Shaping an antibody against a DUF2147 protein

A lysine in one of the target's loops is the landmark of this site, lying between a patch of strands and a short greasy stretch of valine, methionine and leucine. The target is a DUF2147 domain-containing protein from Bacteroidota, possibly just one domain of it, and the binder is an antibody Fv. Nothing here is tested at the bench: all structures and effects on binding are a model's predictions.

Target sequence: MKHLFFAVTILLVSANTFAQKFAPEQIIGVWKSEDYKIEFFKDGDSYAAKLLWSKDMFEADGKTSKKDDNNPDESLRDRPRQGITHITGLVYDDGEYLNGKLYSVQDGNTYGFKAELNEVDKLETRGYKGVPMLGKTVHWTRVP

Starting antibody: VH: QVQLQESGAELVRPGASVKLSCKASGYTSPVALMNWVKQRPGQGLEWIGNILTENGDTNYNQKFKDKATLTVDKSSNTAYIQLSSPTSEDSAVYYCTRLEYDDEYWGQGTTLTVSA VL: DIQLTQSPALMSASPGEKVTMTCSASSSRYYLYWYQQKPRSSPKPWIYLTSVLESGVPARFSGSGSGTSYSLTISSMEAEDAATYYCQQTKSTRWTFGGGTKLELK

Co-folded model of the target and the binder:
């Protein structure tokens, strides 16, 4: 059982002999996981990401993006899910991207969000509402 | 819909150990963090500690480490707080909370009165 | 050991007035949470992740802040907003509450 509530363990699965920290802008670009494709970009002094694709994104015709119909803001419910900026506010600090927010089109909830580069082409992210321990981890690979 | 059913109000003599319960139902995730929070009459909220339902791991506020013992019965999904050697300072409302991945639930509170 | 200091401890507002209360943290880079509590009721989660309203919370409420300084604002006071508001932080699953700001209807 490994619960990583001591900050010193943030690199336990990705540590290298140089304790390498990647440059903050290395998160920029397109990343994919099993169920998602996203694009990180710099947004002022923070980082944000657009939702480019998800497994359930399209209506039965395979072409029309589903609407953001679970959004608590009624004025946003008619927008397509594809292309929304659903991750915001990530602040780089000492090898981690912290303090972010993740909006989920699946349930309309907003979660806390953090990310860490394990390699230049491998990213780990975690979404959580209360504490990271109860959150969900997603592993991403860079799309060249 | 998650519901938290807490034990009823208690009146105890000083020194008599007391155990309060908080049973969760209607949840879809068996893994949760249960917190206990104390509130004395007319006063603020104090975090006592928490317990992870999966394995019983606990964290305590240092103030309460010798006062409170948190346990969980995983089969009944019931969390417990036992207060040792209660004094009048322990007279308060005790709230249980259930923290899940996507939501936070609060019980109605159990009033404990330790007669002076 | 994170400490939260709320100010003021007690305040009053007439209907329609703007209300702002503050929460100062002893260290920075946290999400901050707010709870509303009315007499004889359990605390209710109200604002989470510093600025996101819980479901059912009126749009007149907002949360803001960063670093060590956070606030809860009501753009136009309504009678039902009279309550005690607590800020809260979590670090490594451990909670800390502020002392509360009691907001009364004037």
């Amino acid at each position: 059982m490994k619960h990583l509530f001591f900050a010193v363990t943030i690199l336990l699965v990705s540590a290298n002999t140089f304790a390498q920290k990647f440059a903050p802008e290395q998160i920029i670009g397109v990343w994919k996981s099993e169920d998602y494709k996203i694009e990180f970009f710099k947004d002022g002094d923070s980082y944000a990401a657009k939702l480019l694709w998800s497994k359930d994104m399209f209506e039965a015709d395979g072409k029309t993006s589903k609407k953001d119909d679970n959004n608590p803001d009624e004025s946003l419910r008619d927008r397509p899910r594809q292309g929304i900026t659903h991750i915001t506010g990530l602040v780089y600090d000492d090898g981690e991207y912290l303090n972010g927010k993740l909006y989920s089109v699946q349930d309309g909830n907003t979660y806390g969000f953090k990310a860490e580069l394990n390699e230049v082409d491998k990213l780990e992210t975690r979404g959580y509402k209360g504490v990271p321990m109860l959150g969900k981890t997603v592993h991403w690979t860079r799309v060249p | 819909q998650v519901q938290l059913q807490e034990s009823g109000a208690e009146l105890v003599r000083p020194g008599a150990s007391v155990k309060l319960s908080c049973k969760a139902s209607g949840y879809t995730s068996p893994v949760a963090l249960m917190n206990w929070v104390k509130q004395r009459p007319g006063q603020g909220l104090e975090w006592i500690g928490n317990i992870l339902t999966e394995n019983g791991d606990t964290n305590y506020n240092q103030k309460f480490k010798d006062k409170a013992t948190l346990t969980v019965d995983k089969s009944s999904n019931t969390a417990y707080i036992q207060l040792s050697s209660p004094t009048s300072e322990d007279s308060a409302v005790y709230y249980c909370t259930r923290l899940e991945y996507d939501d936070e639930y609060w019980g109605q509170g159990t009033t404990l009165t330790v007669s002076a | 050991d994170i400490q939260l200091t709320q100010s003021p401890a007690l305040m009053s507002a007439s209907p329609g007035e703007k209300v702002t209360m503050t929460c100062s943290a002893s260290s920075s880079r946290y999400y901050l949470y707010w709870y509303q509590q009315k007499p004889r009721s359990s605390p209710k989660p109200w604002i989470y992740l510093t600025s996101v309203l819980e479901s059912g919370v009126p749009a007149r409420f907002s949360g803001s802040g960063s670093g060590t300084s956070y606030s809860l604002t009501i753009s136009s006071m309504e009678a039902e907003d009279a309550a005690t508001y607590y800020c809260q932080q979590t670090k490594s699953t451990r909670w800390t509450f502020g002392g509360g700001t009691k907001l009364e209807l004037k």

Residues are numbered sequentially along each chain. The landmark, target K129, starts out in salt bridges with heavy-chain D103 and light-chain E54, with light-chain Y48 resting against it. Each mutant is compared with the parent sequence, meaning the best design up to that point.

1. What does light-chain S51D do in CDR-L2? The mutant ranks higher and becomes the parent sequence. Serine offers a hydrogen bond to K101, on a strand of the target, and aspartate turns that into a salt bridge. The likely gain is a negative charge beside the lysine's positive one, delivered by a side chain that is still short.

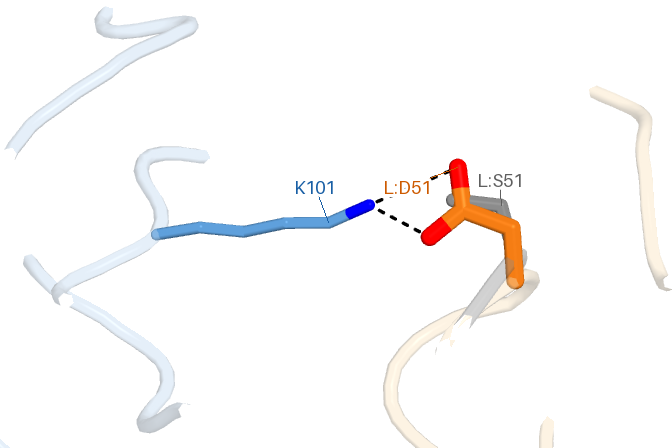
Light-chain S51D beside target K101, with the old side chain gray, the new one orange and target residues blue. Dashes in these pictures mark polar contacts in a single prediction; the discussion ignores those that don't recur across predictions.

2. And if the same position takes methionine, in light-chain D51M? It ranks lower, so aspartate stays. Methionine lies against target K101 but cannot pair with its charge, and light-chain V52 loses its own contact with that lysine. New hydrogen bonds from light-chain Y31 and Y33 to the target backbone apparently do not make up for the salt bridge.

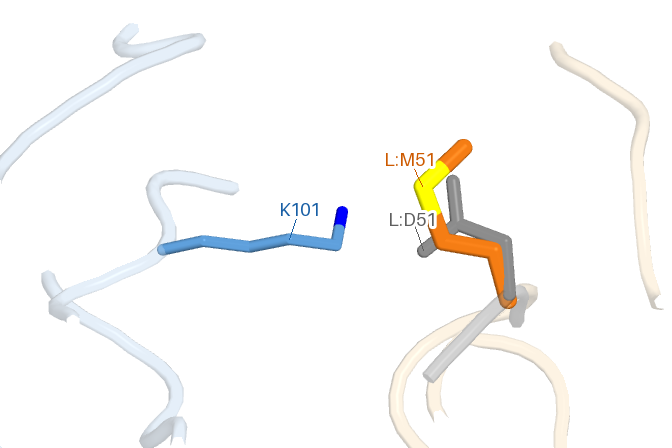
Light-chain D51M with target K101.

3. How does heavy-chain E100M fare in CDR-H3? The ranking is about level, and the parent sequence is kept. Glutamate and methionine both only graze target L134. A side chain so little engaged probably has little to gain from trading charge for grease.

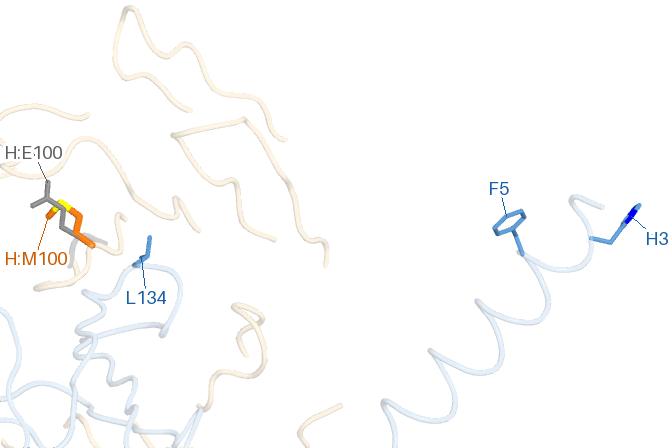
Heavy-chain E100M with target H3, F5 and L134.

4. What comes of making heavy-chain L99F, Y101V and D102Y together? This CDR-H3 mutant ranks lower and is set aside. Heavy-chain L99 nestles against target G130, V131 and L134, whereas phenylalanine keeps only G130. Heavy-chain Y101 lies across target Y111, G135 and K136, while the smaller valine merely skims K129 and L134. The new tyrosine at 102 still meets target Y111, but the backbone hydrogen bond to K129 goes, as does the salt bridge from heavy-chain D103. Any of these losses could contribute, and no single swap can be blamed.

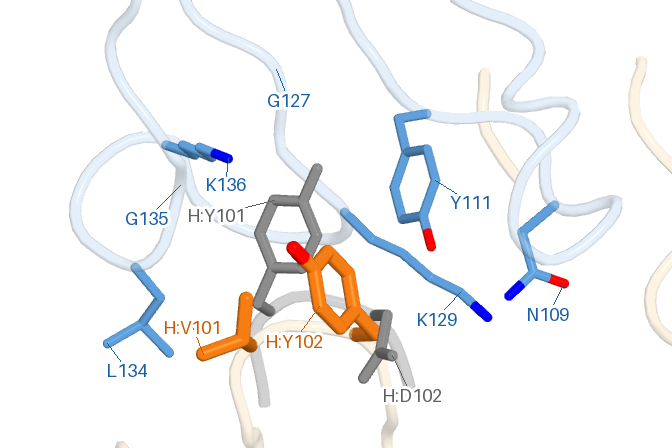
Heavy-chain Y101V and D102Y with target N109, Y111, G127, K129, L134, G135 and K136.

5. What about heavy-chain L99I, E100R and Y101L in the same loop? The result ranks far lower, leaving the parent sequence unchanged. Isoleucine and arginine only brush target G130 and L134. Leucine at 101 keeps G135 and K136, reaches Y128 and makes a backbone hydrogen bond with K129, but it gives up target Y111. Heavy-chain D103 again loses its salt bridge to K129, which an added positive charge in the loop might discourage, though these swaps cannot be judged separately.

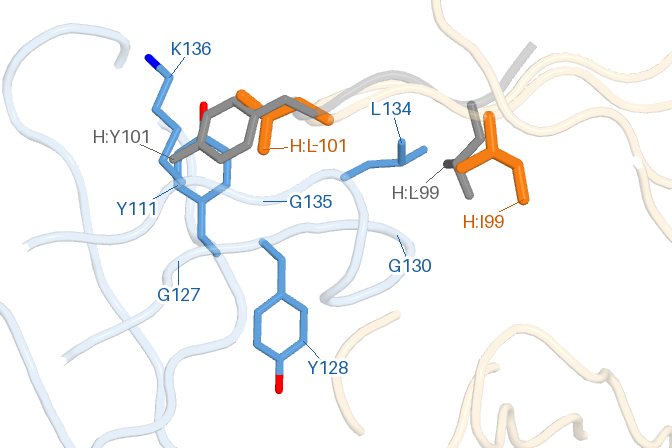
Heavy-chain Y101L and L99I with target Y111, G127, Y128, G130, L134, G135 and K136.

6. Where does the framework swap light-chain Y48Q land? Lower than the parent sequence, which keeps its tyrosine. That residue hydrogen-bonds to the backbone of target T110 while leaning on K129, and glutamine hardly reaches either. Glutamine can form hydrogen bonds too, but it seems to lack the reach and flat surface that let tyrosine do both jobs. Even a framework residue can be part of the interface.

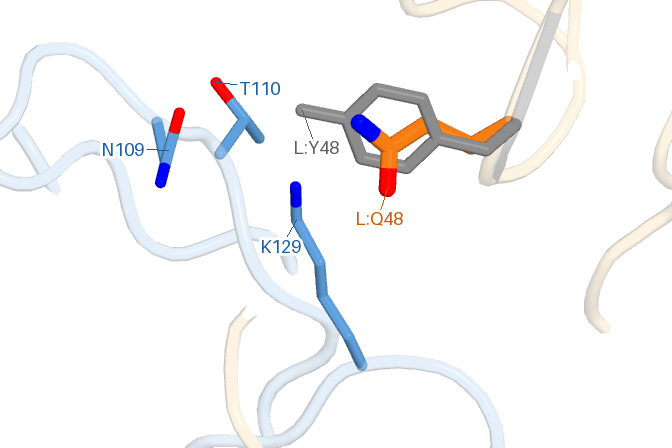
Light-chain Y48Q with target N109, T110 and K129.

7. How do light-chain Y30K, L49I and D51N work as a set? They rank lower, and none is carried forward. In CDR-L1, Y30 hydrogen-bonds to target D93 and rests on L98 and N99, while lysine only skims N99. In CDR-L2, isoleucine keeps leucine's contacts with target T110, Y111 and G112 and adds K101. Asparagine at 51 reduces the salt bridge with K101 to a hydrogen bond. That lost charge is a plausible cause, given the first mutant, but the other swaps may share in the drop.

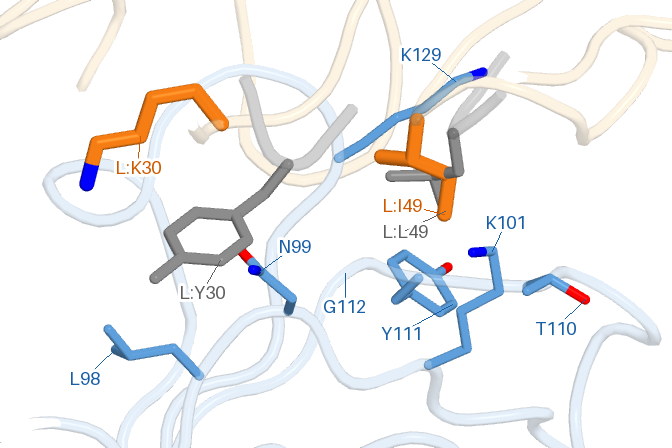
Light-chain L49I and Y30K with target L98, N99, K101, T110, Y111, G112 and K129.

8. What happens with light-chain D51Y, V52G and T93L? The mutant ranks far lower and is dropped. In the parent sequence, D51 pairs with target K101, V52 touches K101 and T110, and T93 in CDR-L3 sits against V131 and M133. The mutant cannot be placed reliably on the target, so its contacts are unknown. The swaps disturb separate parts of the site at once, and which matters most remains open.

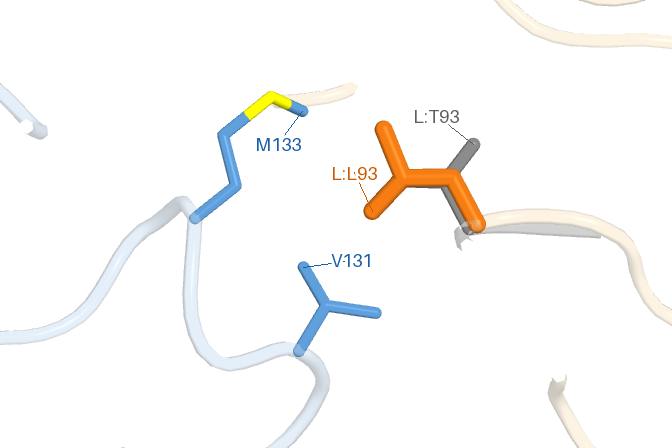
Light-chain T93L, laid onto the pose of the parent sequence, with target V131 and M133.

9. What is the effect of light-chain Y31F, which removes a hydroxyl from CDR-L1? It ranks higher, and the parent sequence now carries F31 along with D51. Tyrosine contacts target N99, G112 and Y128 and hydrogen-bonds to the backbone of G100. Phenylalanine gives up that bond and the G112 contact, keeps N99 and Y128, and settles against K101. The ring may fit better without a hydroxyl to accommodate. Heavy-chain D102 also stops sitting close to the like-charged target D107, but that happens in lower-ranking mutants too, so it is a weak explanation.

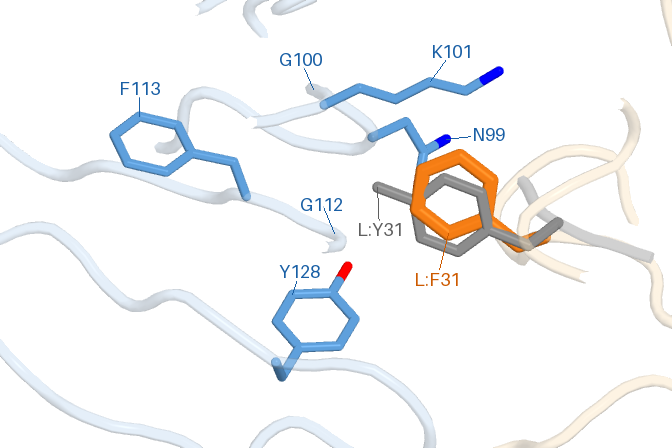
Light-chain Y31F with target N99, G100, K101, G112, F113 and Y128.

10. How does heavy-chain L99Y do on its own? It ranks below the parent sequence and is not kept. Of leucine's contacts with target G130, V131 and L134, tyrosine retains only G130. The ring may be too bulky to sit well here, and a new backbone hydrogen bond from heavy-chain D102 to target K129 does not rescue it.

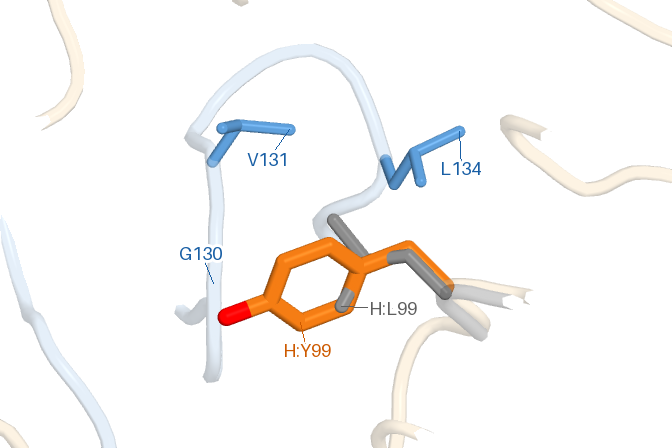
Heavy-chain L99Y with target G130, V131 and L134.

11. And heavy-chain L99F and Y101H, combined with light-chain V52I? That combination ranks far lower, so the parent sequence stands. This time phenylalanine preserves the contacts with target G130, V131 and L134, and isoleucine touches T110 just as valine does. The conspicuous change is histidine, which leaves target Y111, G135 and K136 and only grazes L134. This points toward the loss of heavy-chain Y101, although that residue is never swapped alone.

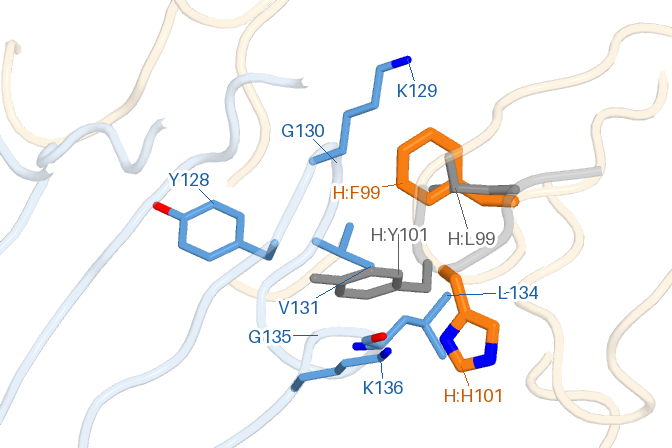
Heavy-chain Y101H and L99F with target Y128, K129, G130, V131, L134, G135 and K136.

12. What does light-chain S92G do in CDR-L3? It leaves the ranking roughly unchanged and is not adopted here. Serine and glycine alike sit at the fringe of target V131, so the side chain probably contributes little. Light-chain F31 loses contact with target Y128, and light-chain Y33 loses a hydrogen bond to the K129 backbone, without evident cost.

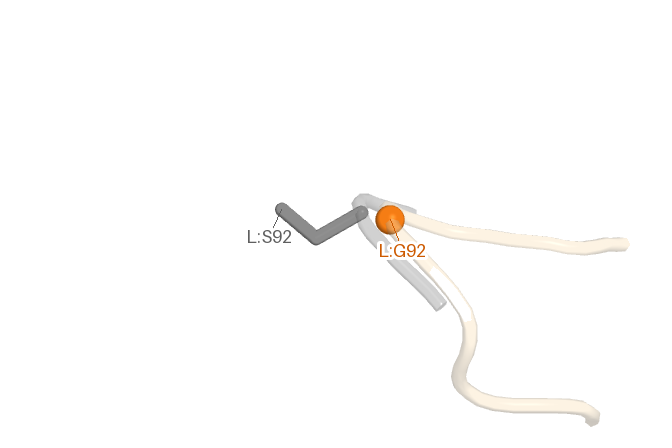
Light-chain S92G, with no target residue near enough to be drawn.

13. How is an acid received in CDR-H3, with heavy-chain L99E? The mutant ranks about even with the parent sequence, which keeps leucine. Glutamate loses target G130 and only brushes V131 and L134, while heavy-chain L33 picks up L134 and light-chain T90 picks up V131. These neighbours may compensate, though T90 makes the same gain with L99Y. Leucine's packing therefore looks dispensable, and the trouble with tyrosine is more likely its bulk than the lost contacts.

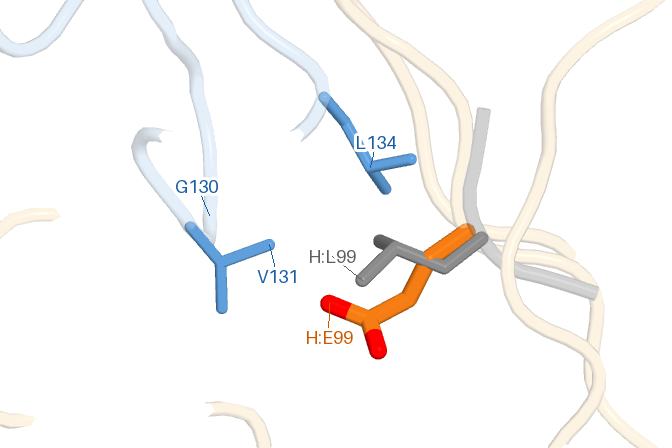
Heavy-chain L99E with target G130, V131 and L134.

14. What follows from light-chain D51W? It ranks far lower, and aspartate is retained. Tryptophan rests on target K101 in place of the salt bridge. Light-chain F31 also loses its contact with that lysine, and light-chain L49 loses a backbone hydrogen bond to it. The large ring seems both to remove the charge pairing and to unsettle its neighbours, which could explain a steeper fall than with methionine.

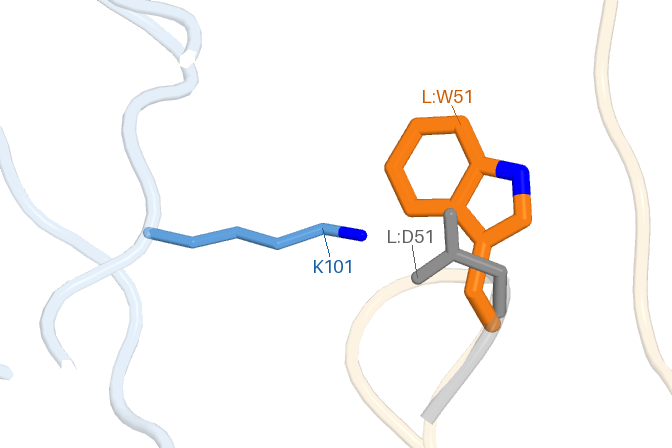
Light-chain D51W with target K101.

15. How do light-chain Y30R, T90F and S92G fare together? The mutant ranks higher and becomes the parent sequence. In CDR-L3, T90 hardly reaches target V131, whereas phenylalanine lies against both G130 and V131. Y30 by now only skims target N99, arginine makes no lasting target contact, and position 92 stays at the fringe. Heavy-chain L33 also gains target L134. Better cover for the nonpolar loop is an appealing explanation, and S92G alone makes little difference, but the effects of T90F and Y30R are not separated.

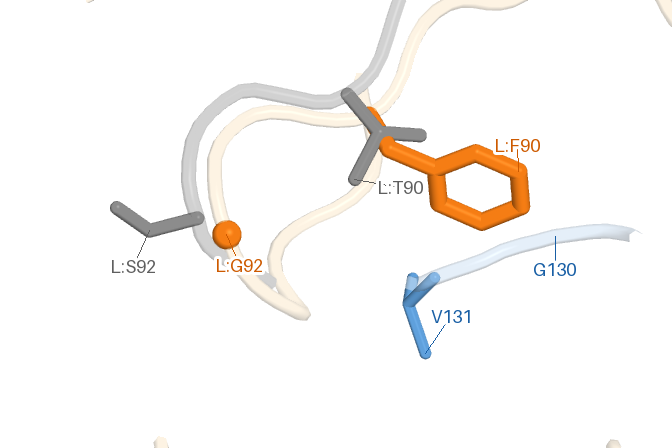
Light-chain T90F and S92G with target G130 and V131.

This last mutant is the best design overall. It ranks far higher than the starting antibody and has a confidently predicted interface. All its retained swaps are light-chain ones: Y30R, Y31F, S51D, T90F and S92G.

Final antibody: VH: QVQLQESGAELVRPGASVKLSCKASGYTSPVALMNWVKQRPGQGLEWIGNILTENGDTNYNQKFKDKATLTVDKSSNTAYIQLSSPTSEDSAVYYCTRLEYDDEYWGQGTTLTVSA VL: DIQLTQSPALMSASPGEKVTMTCSASSSRRFLYWYQQKPRSSPKPWIYLTDVLESGVPARFSGSGSGTSYSLTISSMEAEDAATYYCQQFKGTRWTFGGGTKLELK

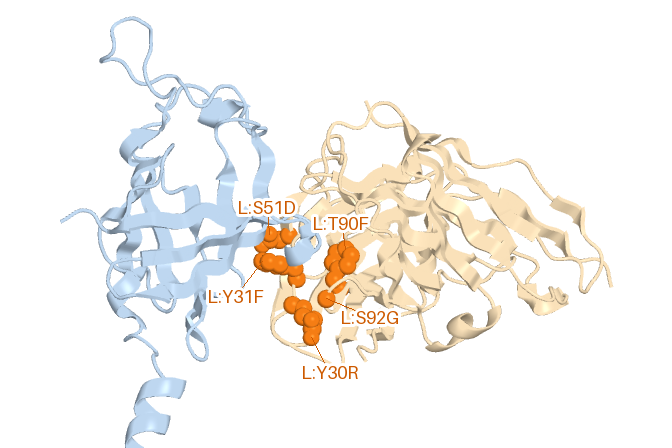
The whole final complex, with the target pale blue, the antibody pale orange and side chains that differ from the start as orange spheres.

So what does this target want from a binder? The predictions favor acidic partners for its lysines. Target K101 is best served by a short acid at light-chain 51, while K129 pairs with heavy-chain D103 and light-chain E54. In the final model, light-chain R29 also forms a salt bridge with target D93, though that position is untested.

Around these charges, the predictions favor well-placed rings: phenylalanine at light-chain 31 against target N99, K101, G112 and Y128, and tyrosine at light-chain 48 between T110 and K129. With less certainty, since the evidence comes from combined swaps, they favor tyrosine at heavy-chain 101 across target Y111, G135 and K136, and phenylalanine at light-chain 90 on G130 and V131. Heavy-chain L33 and L52 and light-chain T93 cover target M133, and light-chain L49 lies along T110 to G112.

The predictions argue against large uncharged residues at light-chain 51, glutamine at light-chain 48, a bulky ring at heavy-chain 99, and CDR-H3 rewrites that give up Y101 or the D103 salt bridge. Heavy-chain 100 and light-chain 92, at the edge of the site, tolerate the single swaps tried.